The binder, an antibody Fv, covers a surface of strands and adjoining loops on a ferrous iron transporter FeoA-like domain-containing protein from Alphaproteobacteria. Aliphatic side chains lie there among a histidine, a glutamate and several arginines.

Target sequence: MQNRVSLEKLALGQNATVAAVDWARLAPPEARRLRELGFDEGVGVEVLHRARLGGGPIACRIGRMTVALRRAVAGAIQVSPLLPAE

Starting design: VH: QVQLVQSGAEVKKPGASVKVSCKASGYTFTFPPINWVRQAPGQGLEWMGEIVPGINLSYYDEKFQGRVTMTRDTSISTAYMELSRLRSDDTAVYYCARRGGYGSIFWAYWGQGTTVTVSS VL: DIQMTQSPSFLSASVGDRVTITCRASQSISYSLAWYQQKPEKAPKRLIYKAKTLDSGVPSRFSGSGSGTEFTLTISSLQPEDFATYYCQQRVDSDPTFGQGTKLEIK

Predicted complex (target, then binder):
Amino acid sequence: MQNRVSLEKLALGQNATVAAVDWARLAPPEARRLRELGFDEGVGVEVLHRARLGGGPIACRIGRMTVALRRAVAGAIQVSPLLPAE
Amino acid sequence: QVQLVQSGAEVKKPGASVKVSCKASGYTFTFPPINWVRQAPGQGLEWMGEIVPGINLSYYDEKFQGRVTMTRDTSISTAYMELSRLRSDDTAVYYCARRGGYGSIFWAYWGQGTTVTVSS
Amino acid sequence: DIQMTQSPSFLSASVGDRVTITCRASQSISYSLAWYQQKPEKAPKRLIYKAKTLDSGVPSRFSGSGSGTEFTLTISSLQPEDFATYYCQQRVDSDPTFGQGTKLEIK
């Protein structure tokens, strides 16, 4: 089992793949949105923006799309970091 | 390949606004964030903010909140930074910058800079 | 708020000298640091990212080291074209800070 972290805590610019989504933590509209956006196991993700002191949304790449997620929603997504490209 | 080409020099009076453009080429404009940095004469580098062009989401350094607006036009691959209520200490060279390749968050690509002079 | 302090602010050296510039972070930034070179009236040029990774096309006389709170940029044998101002930049998250710069003058 690869080391997992939440998407909320994934290092800025680090590549990862979706490992699991804790669907029970999400309200139905949030869960539906994640499914529509393609947060499926194995899909590539990357955090594009996260403010150090802010509670604001996280911008991320999911597959070929760019999305904004509330931090609580990102916290429900577990990812498997890939080895750093350097 | 990757190029960021900025608009030309501007001379403004205190109280005016300036809007600097940054036209991108050689890559998919919507993914990498565009950062704006300025440098007053003889001074160091100062980060102003970042825009994520694909979702038009902007983040500003606290120093510039309320005076800066970062936008983009994806149809012409161009980012914009507008600074309002200009003061003489806003005289600087303004740069746009983009991260390097995959796995890097540090800026490898810089525009040539746009000199903004604010004088009465 | 992560403060970056460079030393020295000014440095004068001869061609062939070994030059070291240091950058200290007010808290740990792991390896999330880059070094930039800026020549007069030019945009900054990235030299090193992730503290130690040399950018392509940068001469091998440049190297970076350190992690956590202390970082160094070393030029092993100074060349005339290395006259410039050097900046470190932390980027743990999206809101970076820069060191104040080190101006390197060649005698």

Numbering is sequential along each chain; binder residues carry VH or VL, and unprefixed residues belong to the target. All structures and changes in binding are computed, not measured.

Trial 1 makes VH I105V, shortening a CDR-H3 residue that rests against L12. Predicted binding is about the same, and the starting design remains the running best. Valine still reaches L12, so the extra carbon appears dispensable.

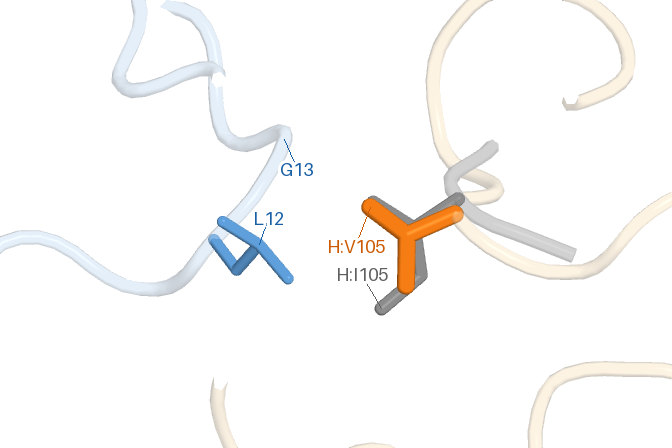
VH I105V near L12 and G13, with the old side chain gray, the new one orange and target residues blue. Dashes in these pictures mark polar contacts in a single prediction; some don't hold up in repeat predictions, and the text doesn't count them.

Trial 2 makes VH R99S/Y102F in CDR-H3, where the arginine forms a salt bridge with E46 and the tyrosine hydrogen-bonds to N15 and R61. The pair comes out behind in the prediction. Serine holds no lasting contact, and phenylalanine only leans on N15. The lost polar interactions are the likely cost, though the two edits cannot be separated.

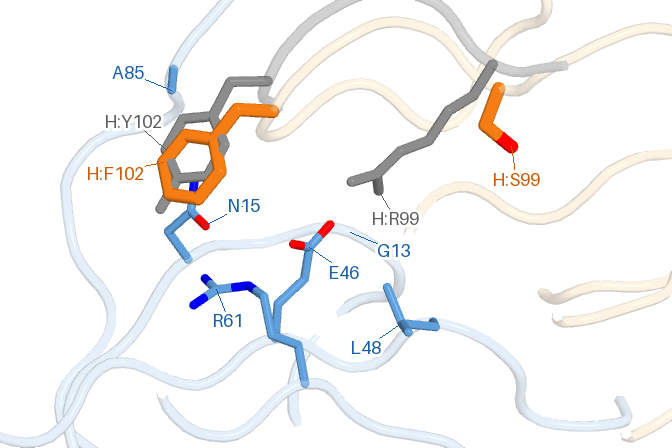
VH R99S/Y102F with N15, E46 and R61.

Trial 3 combines VH F31Q in CDR-H1 with VL S94L in CDR-L3. The phenylalanine lies against R61, R64 and M65, while the serine hydrogen-bonds to H49 and the R50 backbone. Predicted binding is weaker. Glutamine hydrogen-bonds to the R64 backbone, and leucine meets R50 and R52, apparently too little to replace the aromatic packing and the serine's bonds.

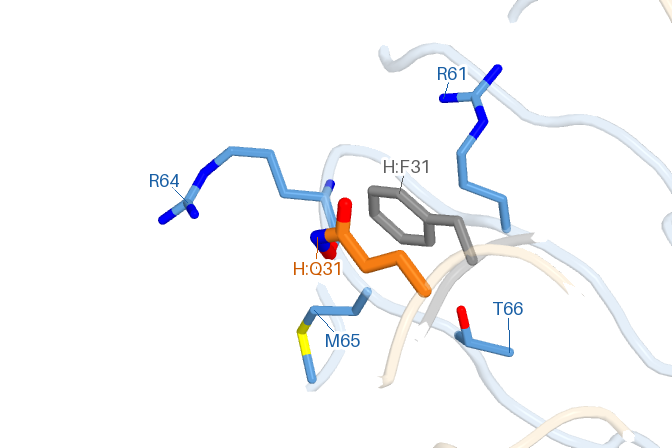
VH F31Q with R61, R64, M65 and T66.

In trial 4, VH L57N replaces a CDR-H2 leucine that grazes P57, A59 and A68. The prediction is essentially unchanged. Asparagine only brushes A68, suggesting that this position contributes little in the starting design.

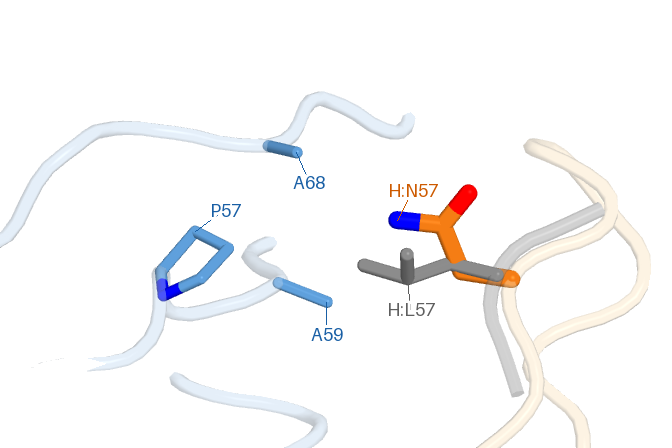
VH L57N beside P57, A59 and A68.

Trial 5 makes VH V52F/Y102F. The CDR-H2 valine contacts only A59, and the tyrosine bonds to N15 and R61. Predicted binding is stronger, and both edits enter the running best. VH F52 spreads across L48, H49, A59 and T66, while VH F102 lies against R61. Nearby, VH W47 now meets H49, and VH Y59 gains a hydrogen bond to the A59 backbone. The ring at VH 52 plausibly fills space over the strands that valine leaves open, although it is not tested alone.

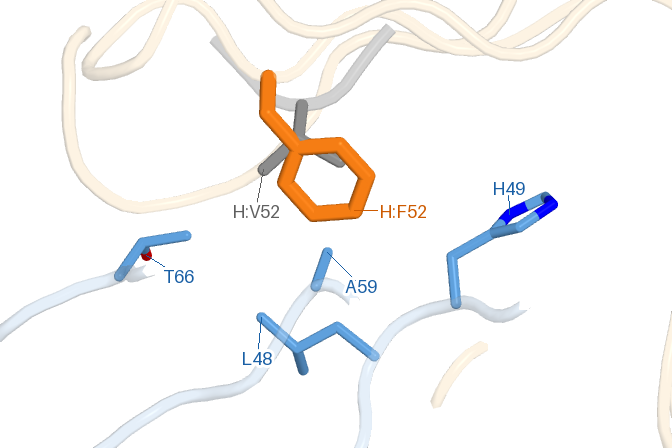
VH V52F with L48, H49, A59 and T66.

Trial 6 pairs VH G103Y with VL D93G. The CDR-H3 glycine skims G13, N15 and E46; the CDR-L3 aspartate, initially paired with R50, has no stable contact in the running best. The variant falls behind in the prediction. Tyrosine rests on N15, and the new glycine grazes L12. These contacts do not explain the loss, though removing or adding a glycine may alter either loop's shape.

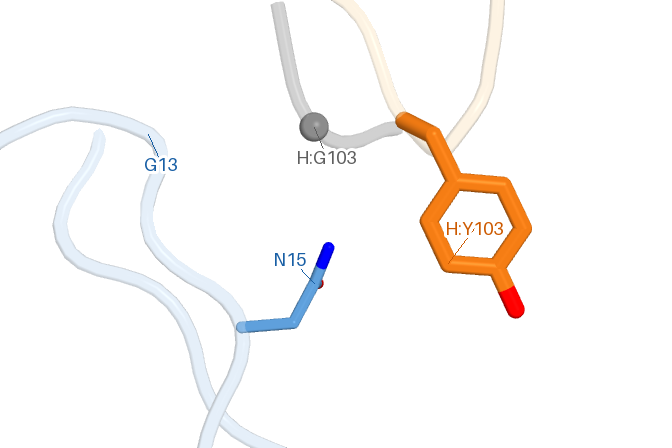
VH G103Y near G13 and N15.

Trial 7 makes VH Y59K/S104D. The CDR-H2 tyrosine lies against H49 and A59 and hydrogen-bonds to the backbones of P57 and A59, whereas the CDR-H3 serine has no regular partner. Predicted binding is far weaker. The complex cannot be modelled reliably, so new contacts are unknown. Losing the tyrosine's interactions is a plausible cause, but either new charge may contribute.

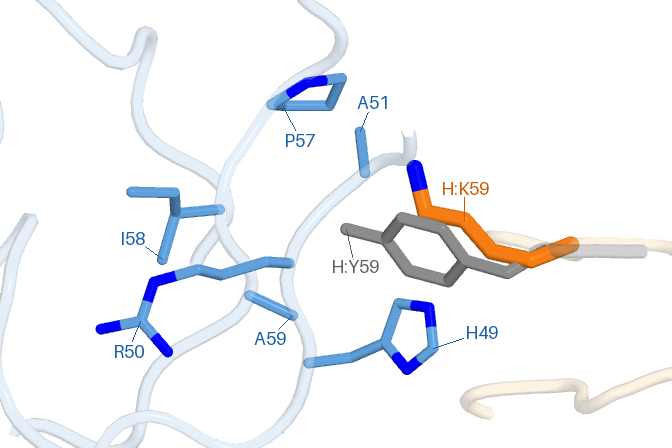
VH Y59K with H49, P57 and A59.

Trial 8 introduces VH E50R in CDR-H2 and VL Y31F in CDR-L1. The glutamate hydrogen-bonds to H49, and the tyrosine just reaches E86. This design comes out behind in the prediction. Arginine still bonds to H49 and phenylalanine settles against E86, but VH W47 loses its contact with H49. A longer, positive side chain may fit poorly beside that histidine, though its effect is not isolated.

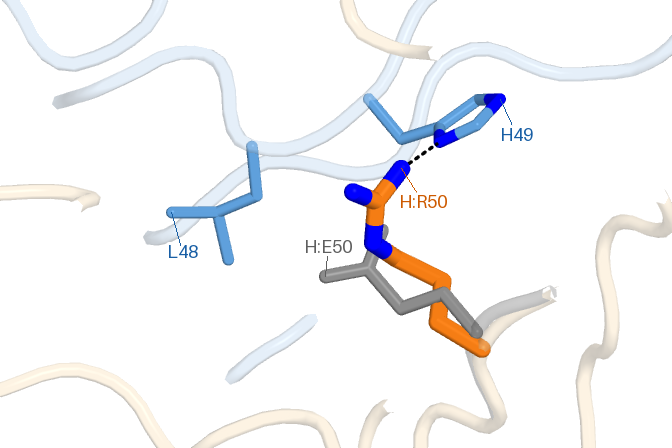
VH E50R beside L48 and H49.

Trial 9 makes VH Y59L alone, replacing the ring that touches H49 and A59 and the hydroxyl available to the target backbone. The result is weaker predicted binding. Leucine contacts H49 and P57 but makes neither backbone hydrogen bond, suggesting that hydrophobic bulk is insufficient here.

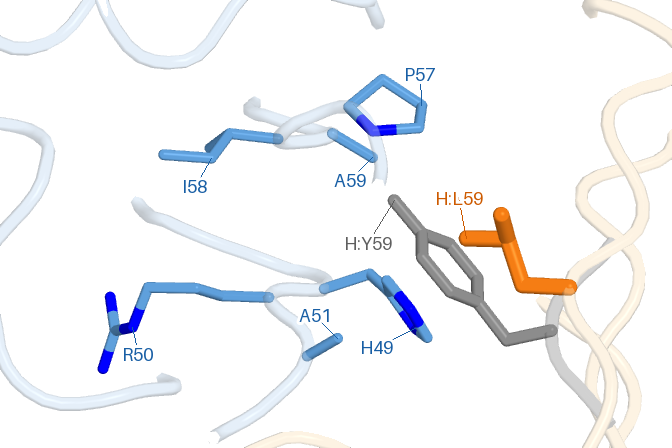
VH Y59L with H49, P57 and A59.

Trial 10, VH Y59T, exchanges the same backbone-bonding tyrosine for a small residue that also bears a hydroxyl. It comes out far behind in the prediction. Threonine retains only the H49 contact, probably because it is too short to carry its hydroxyl to P57 or A59.

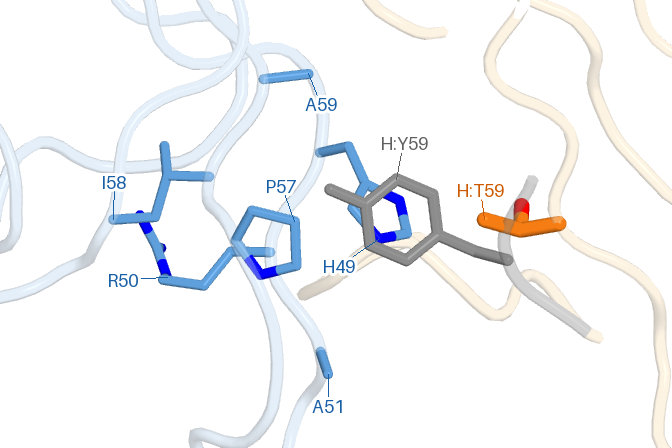
VH Y59T near H49, P57 and A59.

Trial 11 makes VH L57F/Y59V, changing that tyrosine together with the leucine that now rests on P57. Predicted binding is weaker. Phenylalanine covers H49 and P57, and valine touches H49, but the backbone bonds disappear, as does the bond from VH E50 to H49. A ring two positions away seems unable to stand in for the tyrosine.

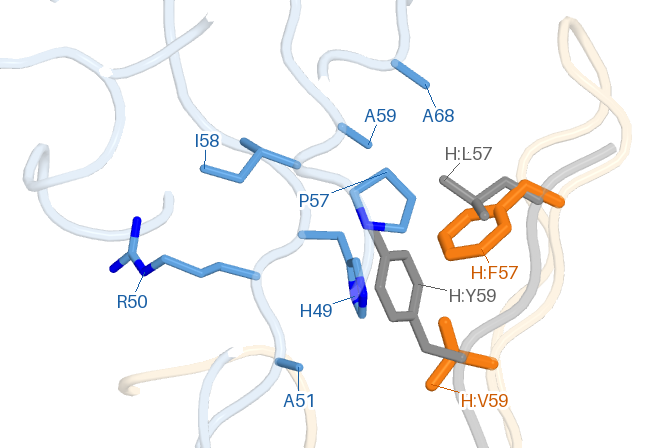
VH L57F/Y59V with H49, P57, A59 and A68.

In trial 12, VH Y59E puts a carboxylate where tyrosine engages H49, P57 and A59. The prediction shows much weaker binding. No dependable arrangement of the complex emerges, so the reason is tentative: glutamate has no ring, cannot donate a hydrogen bond from its charged side chain, and is costly to bury.

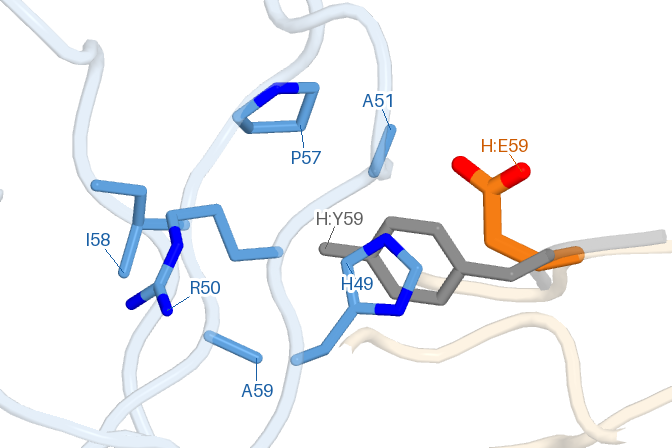
VH Y59E beside H49, P57 and A59.

Trial 13 makes VH F52I/F102Y. The first phenylalanine spans L48, H49, A59 and T66, and the second leans on R61. The pair finishes behind the running best in the prediction. Isoleucine only skims those four residues, while tyrosine regains its hydrogen bond to N15. Looser packing over the strands is a likely cause, but both positions again change together.

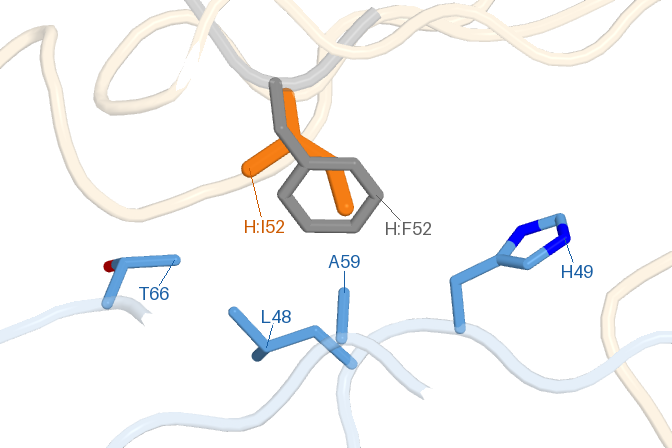
VH F52I with L48, H49, A59 and T66.

Trial 14, VH Y59I/F102Q, replaces the tyrosine at H49, P57 and A59 and the phenylalanine at R61. Binding is predicted to be weaker. Isoleucine keeps only H49, whereas glutamine still lies against R61. The missing backbone bonds fit the pattern of the other VH Y59 edits, although glutamine may share the cost.

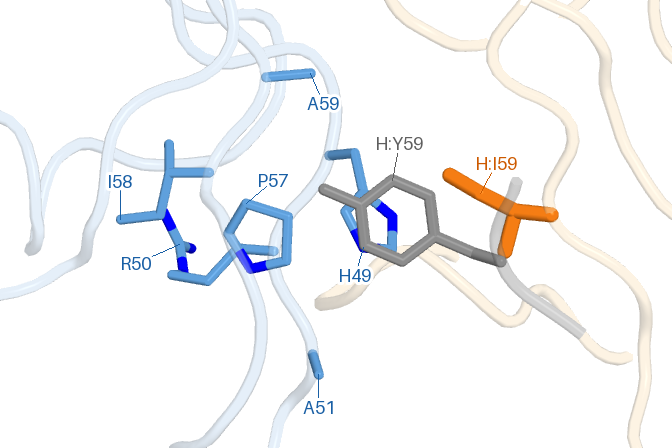
VH Y59I near H49, P57 and A59.

Trial 15 makes VL D93E, lengthening an acidic residue that has no persistent target contact. It comes out ahead in the prediction and is carried forward. Glutamate only brushes L12, and elsewhere VH F31 regains contact with R64. No new salt bridge appears, and the contacts do not clearly explain the gain.

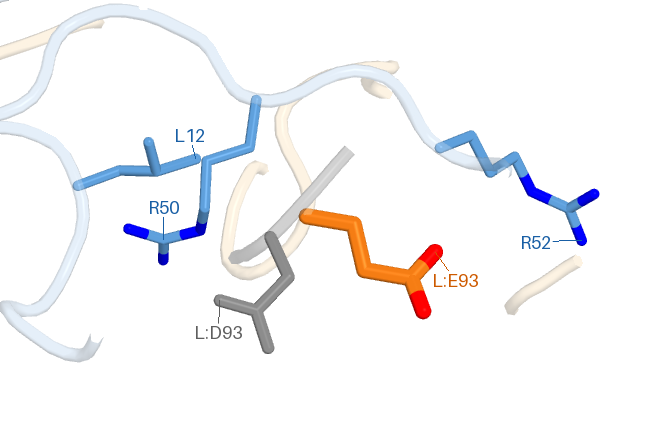
VL D93E with L12, R50 and R52.

Trial 16 makes VH F102S/I105V, shrinking the CDR-H3 residues that meet R61 and L12, respectively. Predicted binding is stronger, and both edits are kept. Serine lightly touches N15, E46 and R61, and valine stays on L12. The backbone of VH G103 now hydrogen-bonds to E46, and that of VH S104 to the G13 backbone, so smaller side chains may let the loop sit closer. The neutral result of VH I105V in trial 1 points toward the serine or the combination, but that trial uses a different background.

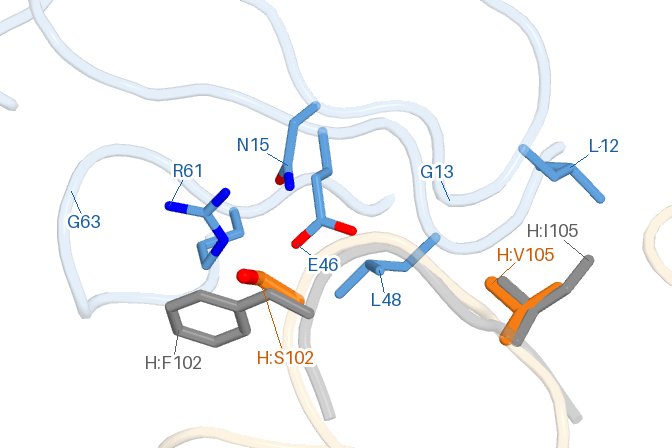
VH F102S/I105V with L12, G13, N15, E46 and R61.

The overall best design carries VH V52F/Y102S/I105V and VL D93E relative to the start. Its predicted binding is far stronger, and its interface is modelled with confidence.

Final design: VH: QVQLVQSGAEVKKPGASVKVSCKASGYTFTFPPINWVRQAPGQGLEWMGEIFPGINLSYYDEKFQGRVTMTRDTSISTAYMELSRLRSDDTAVYYCARRGGSGSVFWAYWGQGTTVTVSS VL: DIQMTQSPSFLSASVGDRVTITCRASQSISYSLAWYQQKPEKAPKRLIYKAKTLDSGVPSRFSGSGSGTEFTLTISSLQPEDFATYYCQQRVESDPTFGQGTKLEIK

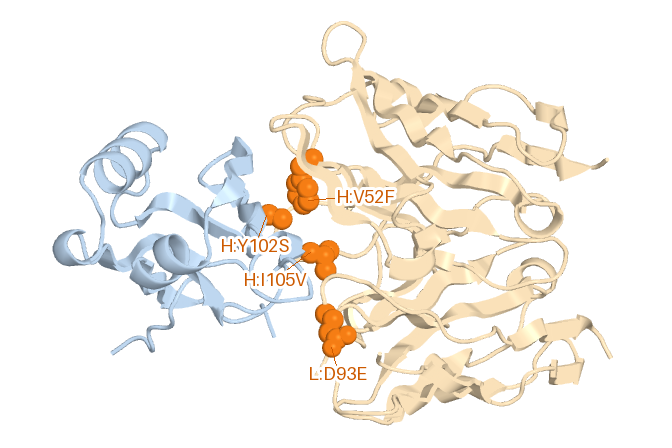
The whole final complex, with the target pale blue, the binder pale orange and side chains that differ from the start as orange spheres.

Against this target, the predictions favor aromatic packing around H49 and A59. VH 59 is best served by tyrosine, which combines a ring with hydrogen bonds to the P57 and A59 backbones. Designs with phenylalanine at VH 52 fare better than those with valine or isoleucine, although that edit is never isolated. VH W47, VH E50, VL S94 and VL D95 also surround H49, while VH I55 covers T66 to A68 and VH F31 meets R64.

In CDR-H3, the favored arrangement has VH R99 paired with E46, an aliphatic VH 105 on L12, and small residues at VH 102 to 104, where the backbone bonds to G13 and E46. Glutamate is preferred to aspartate at VL 93 for unclear reasons. The clearest thing to avoid is replacing VH Y59, especially with a charged or small polar residue. On the less certain evidence of paired edits, the predictions also discourage reversing the charge of VH E50, enlarging VH G103, or giving up the contacts of VH R99, VH F31 and VL S94.